# Mutating a nanobody against an archaeal ABM domain protein

The target was an ABM domain-containing protein from Archaea: MILVQNHLKVKKEYAEAFENAFRNSAHSVDGFPGFVRNEVLRPIKGEEYIVAAYWATMDDFKRWMGSDQFRKAHSGGKLPSEAFNGESRITIHETI

The starting nanobody, numbered sequentially along its chain, was: QVQLVESGGGLVQAGGSLRLSCAASGFSGGFFLTYWYRQAPGKEREWVAAIDKDGDFIRYADSVKGRFTISRDNAKNTVYLQMNSLKPEDTAVYYCNVLKRFTIFTNNSYWGQGTQVTVSA

Folding the sequences together gives this model.
Amino acid sequence: MILVQNHLKVKKEYAEAFENAFRNSAHSVDGFPGFVRNEVLRPIKGEEYIVAAYWATMDDFKRWMGSDQFRKAHSGGKLPSEAFNGESRITIHETI
Amino acid sequence: QVQLVESGGGLVQAGGSLRLSCAASGFSGGFFLTYWYRQAPGKEREWVAAIDKDGDFIRYADSVKGRFTISRDNAKNTVYLQMNSLKPEDTAVYYCNVLKRFTIFTNNSYWGQGTQVTVSA
Repeated sequence: MILVQNHLKVKKEYAEAFENAFRNSAHSVDGFPGFVRNEVLRPIKGEEYIVAAYWATMDDFKRWMGSDQFRKAHSGGKLPSEAFNGESRITIHETI
Repeated sequence: QVQLVESGGGLVQAGGSLRLSCAASGFSGGFFLTYWYRQAPGKEREWVAAIDKDGDFIRYADSVKGRFTISRDNAKNTVYLQMNSLKPEDTAVYYCNVLKRFTIFTNNSYWGQGTQVTVSA
């Protein structure tokens, strides 16, 4: 099982808007083959939110990245780029 | 502002080749994902190929697999589509589409103006 984590620095004035945006879009991947679940982690210590998604395999995740569903999900976001400090950082791990 | 300019389109006979370029400006980082799409007259826009920032993810539509090759030059911030064995059915306006960030929370999708490819029988 693959864990894909997107590490995002969200400016304080946008934190509530960011969390609401996740709640409104949490199901955008539901039903895609190999998708297991997603979650957003709010920092308690540190400054980064983590948008985490579990996939059955790396091939399933790659298949999603090439889909129209993926493209539509990444073209419809409502937050301005100013809501984030710097670039997002992606990490991918396999469960053991 | 992110700006994308496609080039390399033109008129070519069936069986010929063209190389399209998508040159990006207006930011200092690479794109997370770059797509080529095409739209023939009276048809819906369709996906053709995709490549990620690192070149670890490359995909093609079945209709072009084996004939088209997507590649990138990060130093030039440019993505290419090499189109070989062209068919009249490949006639379309070709668009590049980039996703700047891997997130659904902002509008990260940017489109070029398109370049015309015409393949004569």

All structures and effects on binding described here were predicted by computation, and none were measured.

## L33->F/R101->G/F102->E

We begin with L33->F/R101->G/F102->E, which was predicted to boost binding and became the working design. In CDR1, L33 had rested on target F70, whereas F33 lay against target K62 and M65. In CDR3, G101 gave up the arginine's hydrogen bond to the backbone of target G86. E102 packed on target F61 and M65, a smaller footprint than the phenylalanine's, which had included target N6, W64, F70 and I90.

The whole pose shifted, bringing binder F31 onto target M58, F61 and I90 and costing binder F105 its backbone bonds to target K78 and L79. With so much moving together, we could not credit any one mutation.

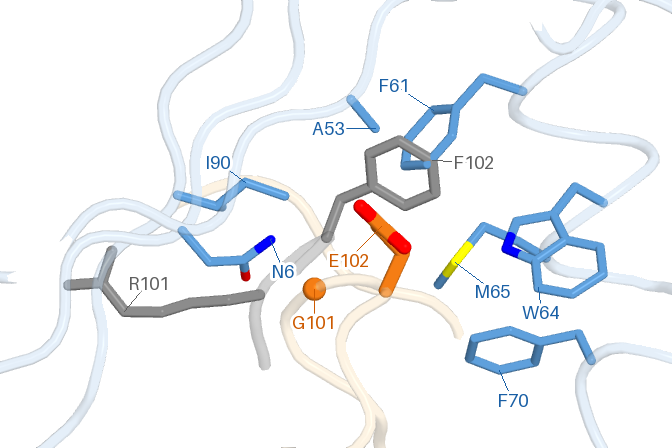
F102->E and R101->G near target N6, F61, M65 and I90, with the old binder laid onto the new pose, old side chains gray, new ones orange and target residues blue. Here and below, any dashes link polar atoms that lie close in one sampled model; the text goes by what most predictions agree on, which may be fewer bonds.

## F33->Y/G101->S/N108->T

The calculation disfavored the next candidate, F33->Y/G101->S/N108->T, so it was set aside. Y33 added a hydrogen bond to the backbone of target K62, and S101 made one to target N6. Position 108 in CDR3 only grazed target S88, before and after. Meanwhile, binder F31 came away from target F61 and I90, and binder T103 lost a backbone bond to target H74. Perhaps the new polar contacts did not repay those losses.

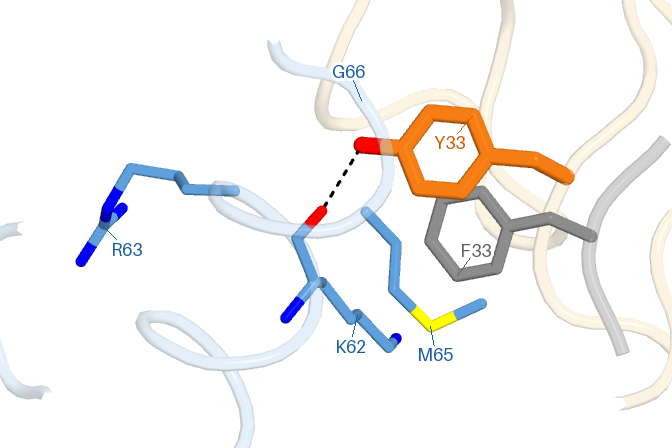
F33->Y beside target K62, R63, M65 and G66.

## T106->I

T106->I, in CDR3, left predicted binding about the same, and the working design kept its threonine. That residue had packed on target L8 and F84, and isoleucine exchanged F84 for target F18. Nearby, binder I104 gained contact with target V29 and W64, but binder F31 lost target I90. It looked like an even trade of hydrophobic contacts.

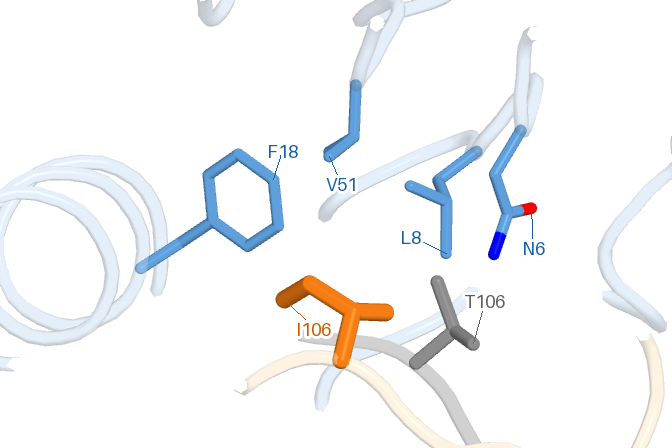
T106->I near target N6, L8, F18 and V51, with the old binder laid onto the new pose.

## Y35->W/D52->W/T106->H

The candidate Y35->W/D52->W/T106->H was predicted to bind worse and was dropped. In CDR1, Y35 had hydrogen-bonded to the backbone of target M65, which W35 hardly reached. In CDR2, W52 spread over target M58, F61, K62 and M65, but gave up the aspartate's salt bridge to K62, although binder D56 formed one instead. H106 kept target F84 and lost L8. Any of the three mutations could have been responsible.

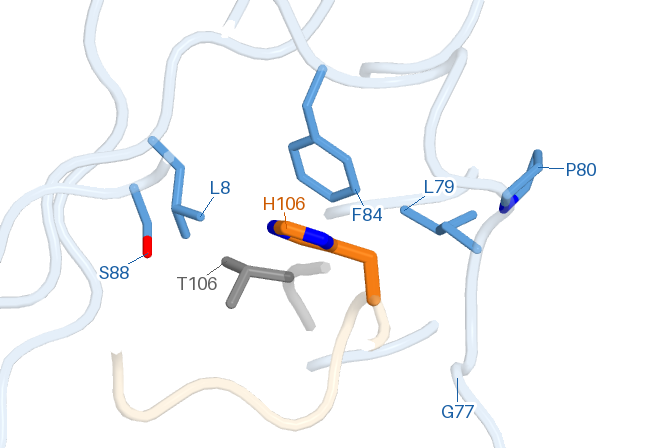
T106->H among target L8, L79, P80, F84 and S88.

## N107->S

With N107->S, the score was essentially unchanged, and asparagine stayed. Both small polar residues rested against target S81 from this CDR3 position, and the only contact lost lay between binder F31 and target I90. In this pose, serine apparently did the same modest job.

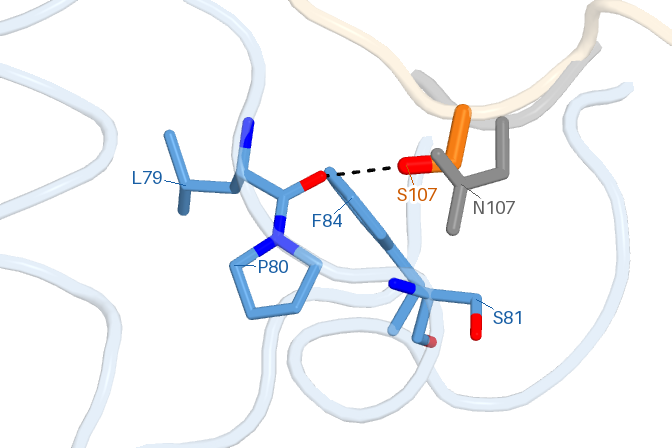
N107->S beside target L79, P80, S81 and F84.

## T103->V

T103->V was favored by the calculation and entered the working design. This CDR3 threonine had packed on target N6, with a backbone hydrogen bond to target H74. Valine settled instead on V51, in a target strand. The two side chains have nearly the same shape, so replacing a hydroxyl with a methyl probably suited this nonpolar spot. Binder N107 also gained packing on target F84 and a hydrogen bond to the backbone of target G86.

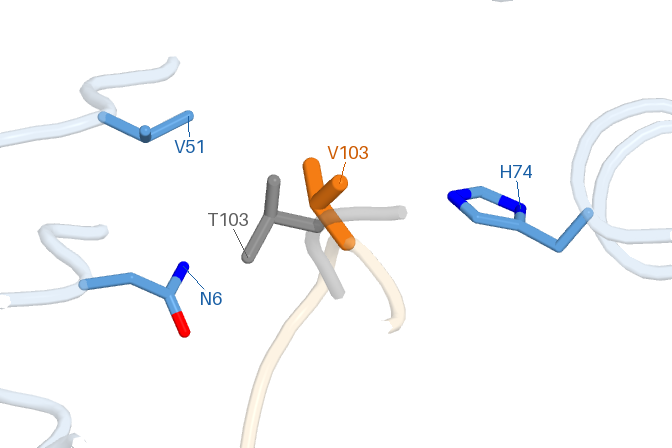
T103->V near target N6, V51 and H74.

## I104->D

The calculation was about neutral on I104->D, which was not kept. In CDR3, isoleucine had covered target F70 and H74, and aspartate retained only H74. We might expect a penalty for trading hydrophobic packing for a charge, but binder N108 gained hydrogen bonds to target N6 and S88, which may have compensated.

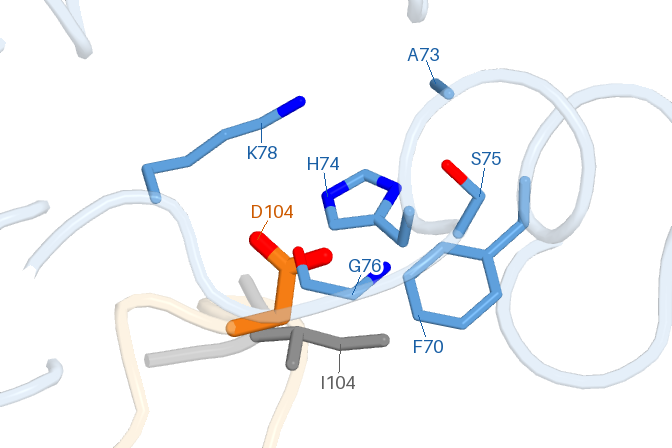
I104->D near target F70, A73, H74 and K78.

## F33->W

F33->W was inferior by the score, so phenylalanine remained. Tryptophan kept target K62 and M65 and extended to G66, while binder D54 and D56 gained salt bridges to that lysine. However, binder F57 lost target G66, framework Y37 lost target R71, and binder N107 lost its bond to target G86. The larger ring may have unsettled its neighbors' fit along the helical surface.

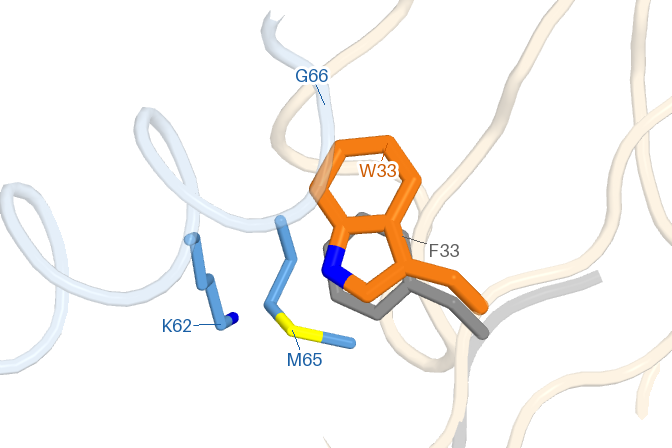
F33->W against target K62, M65 and G66.

## F33->L

F33->L, a return to the starting residue, was predicted to diminish binding sharply and was rejected. Leucine held on to target M65 but not K62, and binder N107 again lost its bond to target G86. A flat ring can lie across both a methionine and the hydrocarbon stem of a lysine, and the smaller, branched leucine seemingly could not. In this background, at least, F33 mattered in its own right.

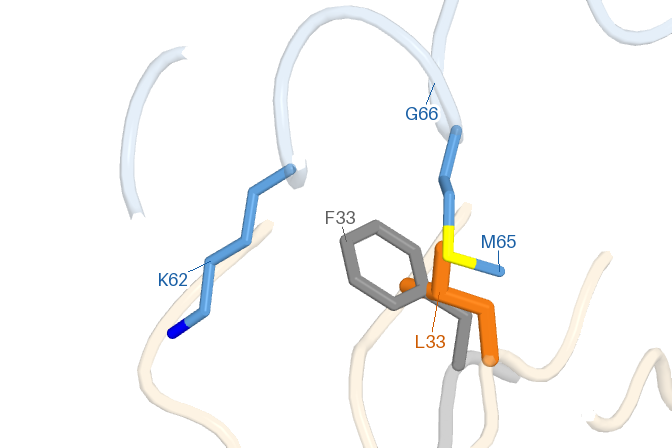
F33->L against target K62, M65 and G66.

## F33->D

The F33->D candidate was strongly disfavored by the calculation and was discarded. Where phenylalanine had packed on target K62 and M65, we had no new contacts to inspect, because the complex could not be modelled with confidence. An acid beside a lysine may sound attractive, but this position probably needed the nonpolar surface of a ring.

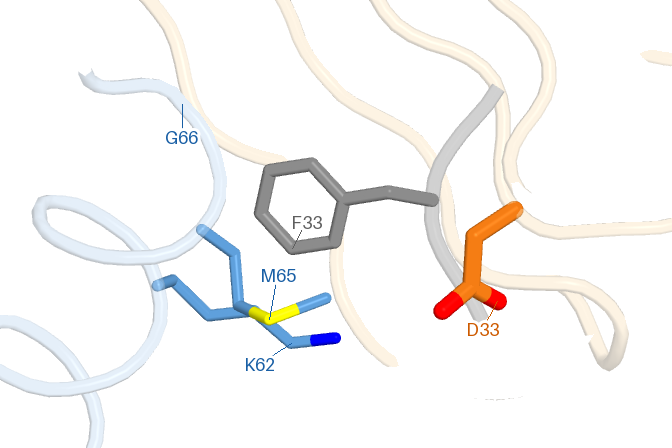
F33->D with target K62, M65 and G66.

## L99->I

L99->I was predicted to bind better, and it was carried forward. Leucine at this CDR3 position had touched target M65 and F70, while isoleucine touched F70 and H74. The two are equal in size and similarly hydrophobic, so the gain plausibly came from shape, with branching nearer the backbone fitting those target rings more closely.

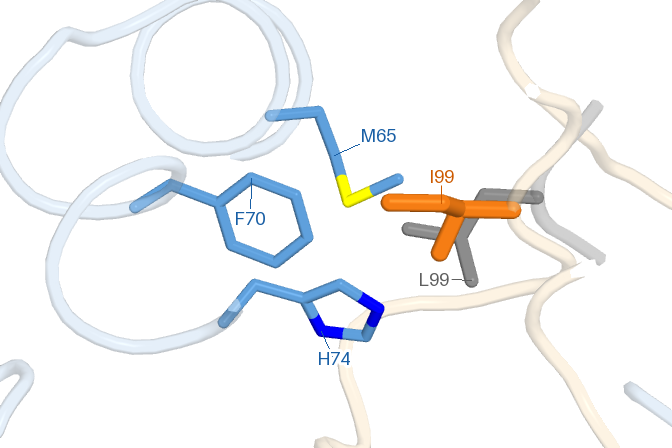
L99->I near target M65, F70 and H74.

## D54->E

D54->E made no appreciable difference to predicted binding and was not adopted. The CDR2 aspartate had no lasting contact with the target, and the longer glutamate reached target K62 to form a salt bridge. At the same time, binder F31 lost contact with that lysine, and binder K100 lost a hydrogen bond to the backbone of target S88. Those losses may have cancelled the benefit.

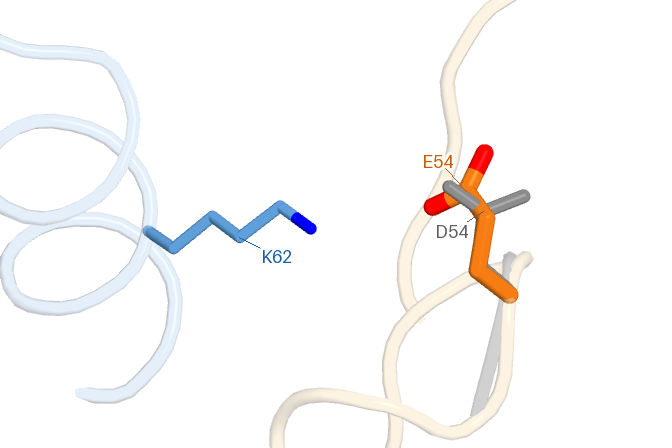
D54->E beside target K62.

## T106->I

T106->I, now in a working design containing V103 and I99, was superior by the score and was retained. Here threonine only brushed target K78 and F84, whereas isoleucine packed on target L8 and F84. Binder I104 gained target F70 and a backbone bond to target K78, and binder N107 bonded to target S81, although contacts with target K62, E87 and S88 were lost elsewhere.

Why had this mutation been neutral before? Threonine had then already been packed on target L8 and F84, so isoleucine probably had less to add.

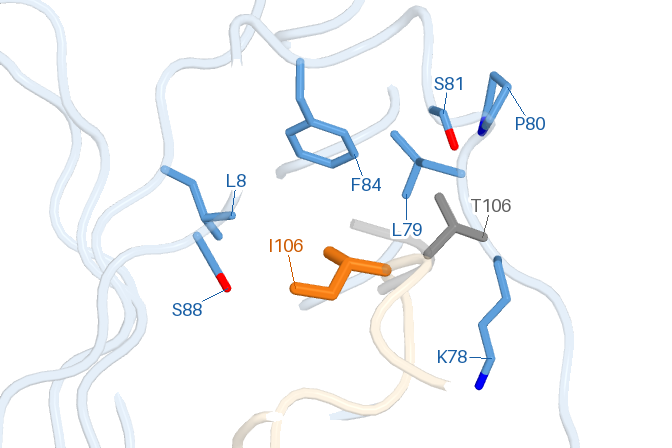
T106->I among target L8, K78, L79, F84 and S88.

## G101->R

Restoring the starting arginine with G101->R was predicted to diminish binding, and glycine stayed. Glycine had made only glancing contacts. Arginine packed on target N6, R89 and I90 and hydrogen-bonded to target S88, while binder N107 lost its bond to target S81. The richer contacts did not explain the result. Possibly the loop depended on glycine's flexibility, or a positive charge sat poorly beside target R89.

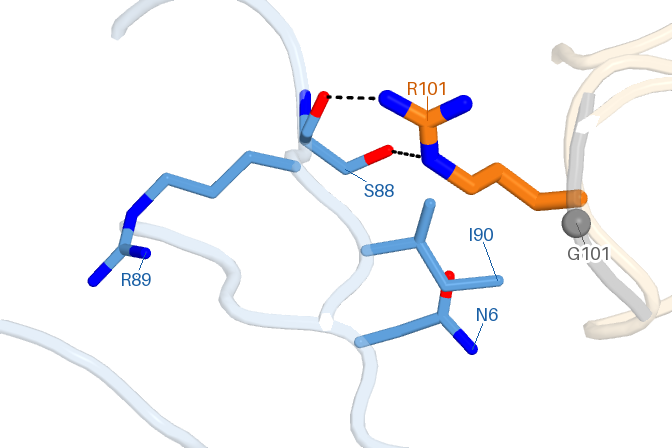
G101->R near target N6, S88, R89 and I90.

## N107->L

N107->L was predicted to bind far worse and went no further. By now, asparagine was hydrogen-bonding to target S81 and the backbone of target L79. Leucine's side chain can make no such bonds, and it packed instead on target L8 and F84, the partners of binder I106. Binder F31, E102 and I104 also lost packing. Since serine had been tolerated earlier, a small polar residue seemed to matter here, perhaps to hold the loop in place.

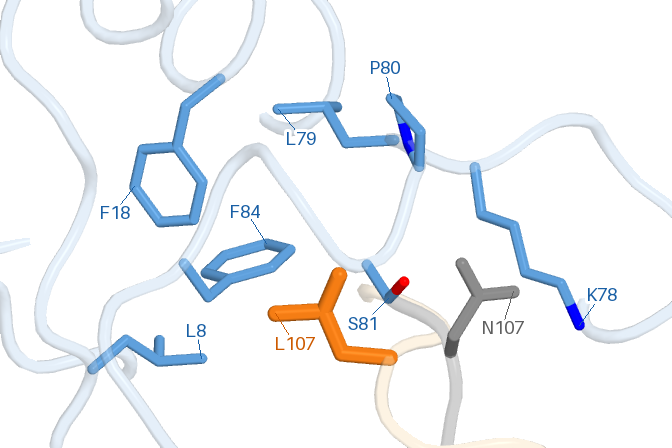
N107->L near target L8, L79, S81 and F84.

## F57->H

The F57->H candidate came out about level by the score, so the working design stood. In CDR2, phenylalanine had lain over target K62, R63 and G66, and histidine kept the first two. Binder F33 picked up target G66, and binder F31 and D52 gained packing on target K62. The neighbors apparently made up for the smaller, more polar ring.

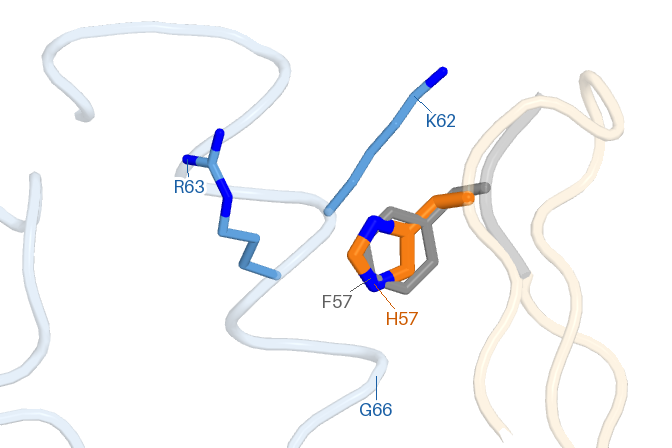
F57->H against target K62, R63 and G66.

## F33->D

F33->D, applied to the current working design, was far inferior by the score and was rejected again. The ring's packing on target K62 and M65 was removed, and no reliable pose emerged. The intervening CDR3 mutations evidently could not make up for an aspartate here.

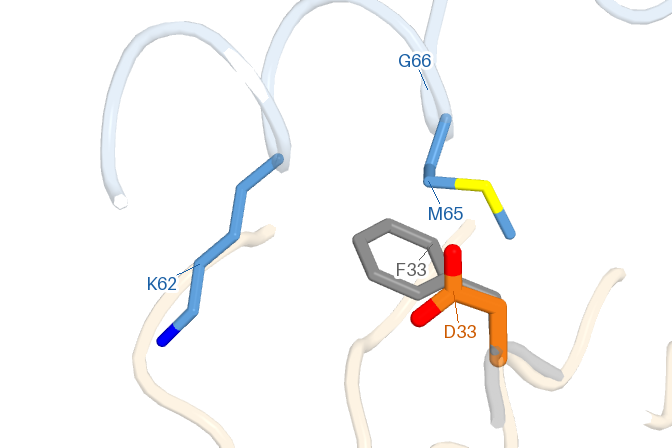
F33->D with target K62, M65 and G66, the variant laid onto the earlier design's pose.

## S28->T

S28->T left predicted binding roughly where it was and was not taken up. This CDR1 serine had only skimmed target E87, and threonine made no consistent contact. Binder R59 also came near the like-charged target R63. Position 28 seemed too peripheral for an added methyl to matter.

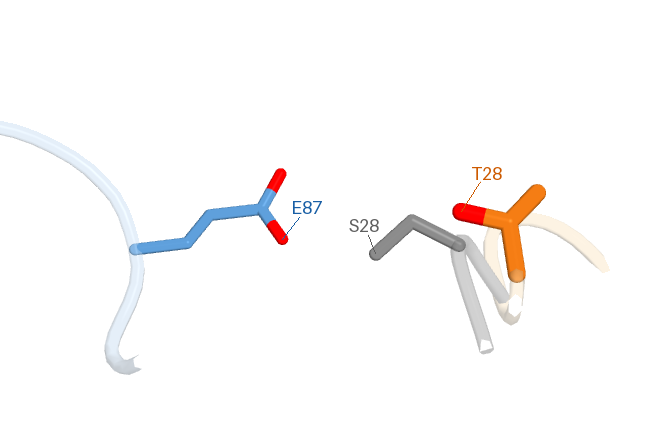
S28->T near target E87.

## L33->F/L99->I/R101->G/F102->E/T103->V/T106->I

The best design carried these six mutations. It was predicted to bind far better than the starting nanobody, and its interface was modelled with confidence.

Its sequence was: QVQLVESGGGLVQAGGSLRLSCAASGFSGGFFFTYWYRQAPGKEREWVAAIDKDGDFIRYADSVKGRFTISRDNAKNTVYLQMNSLKPEDTAVYYCNVIKGEVIFINNSYWGQGTQVTVSA

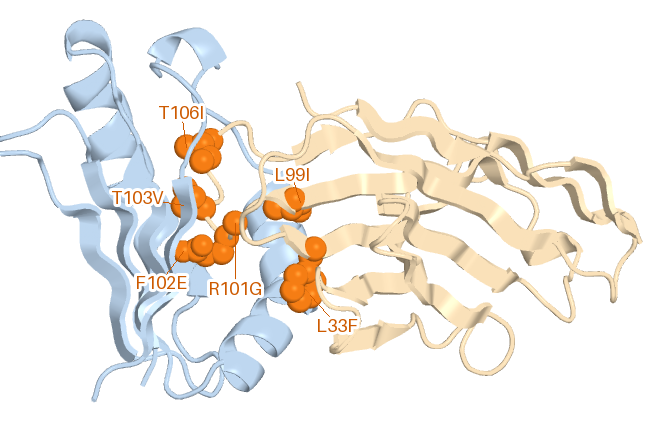
The whole final complex, with the target pale blue, the binder pale orange and side chains that differ from the start as orange spheres.

So what did this target want from a binder? On its helical surface, the predictions favored phenylalanine at binder position 33, spanning target K62 and M65. Tryptophan was worse by the score, leucine and aspartate were far worse, and tyrosine appeared only in a disfavored combination. Around it in the final model, binder F31 covered target M58, F61, M65 and I92, binder Y35 bonded to the backbone of target M65, and binder D52 paired with target K62. Either phenylalanine or histidine served at position 57.

In CDR3, the predictions favored branched hydrophobic side chains: I99 on target F70 and H74, V103 on target N6 and V51, and I106 on target L8 and F84. Binder F105, never mutated, rested on target F18, A21, F22 and L79. Polar contacts ran between these, from binder K100 to target E87, binder E102 to target N6, and binder N107 to target L79 and S81. The calculation preferred glycine to arginine at position 101, and strongly preferred asparagine to leucine at 107.

The predictions therefore argued against changing the ring at 33, putting a long, charged side chain at 101, or replacing the hydrogen bonds at 107 with hydrophobic bulk. Extra salt bridges to target K62 brought no net gain. What they favored was well-fitted nonpolar packing that left the polar anchors of CDR3 in place.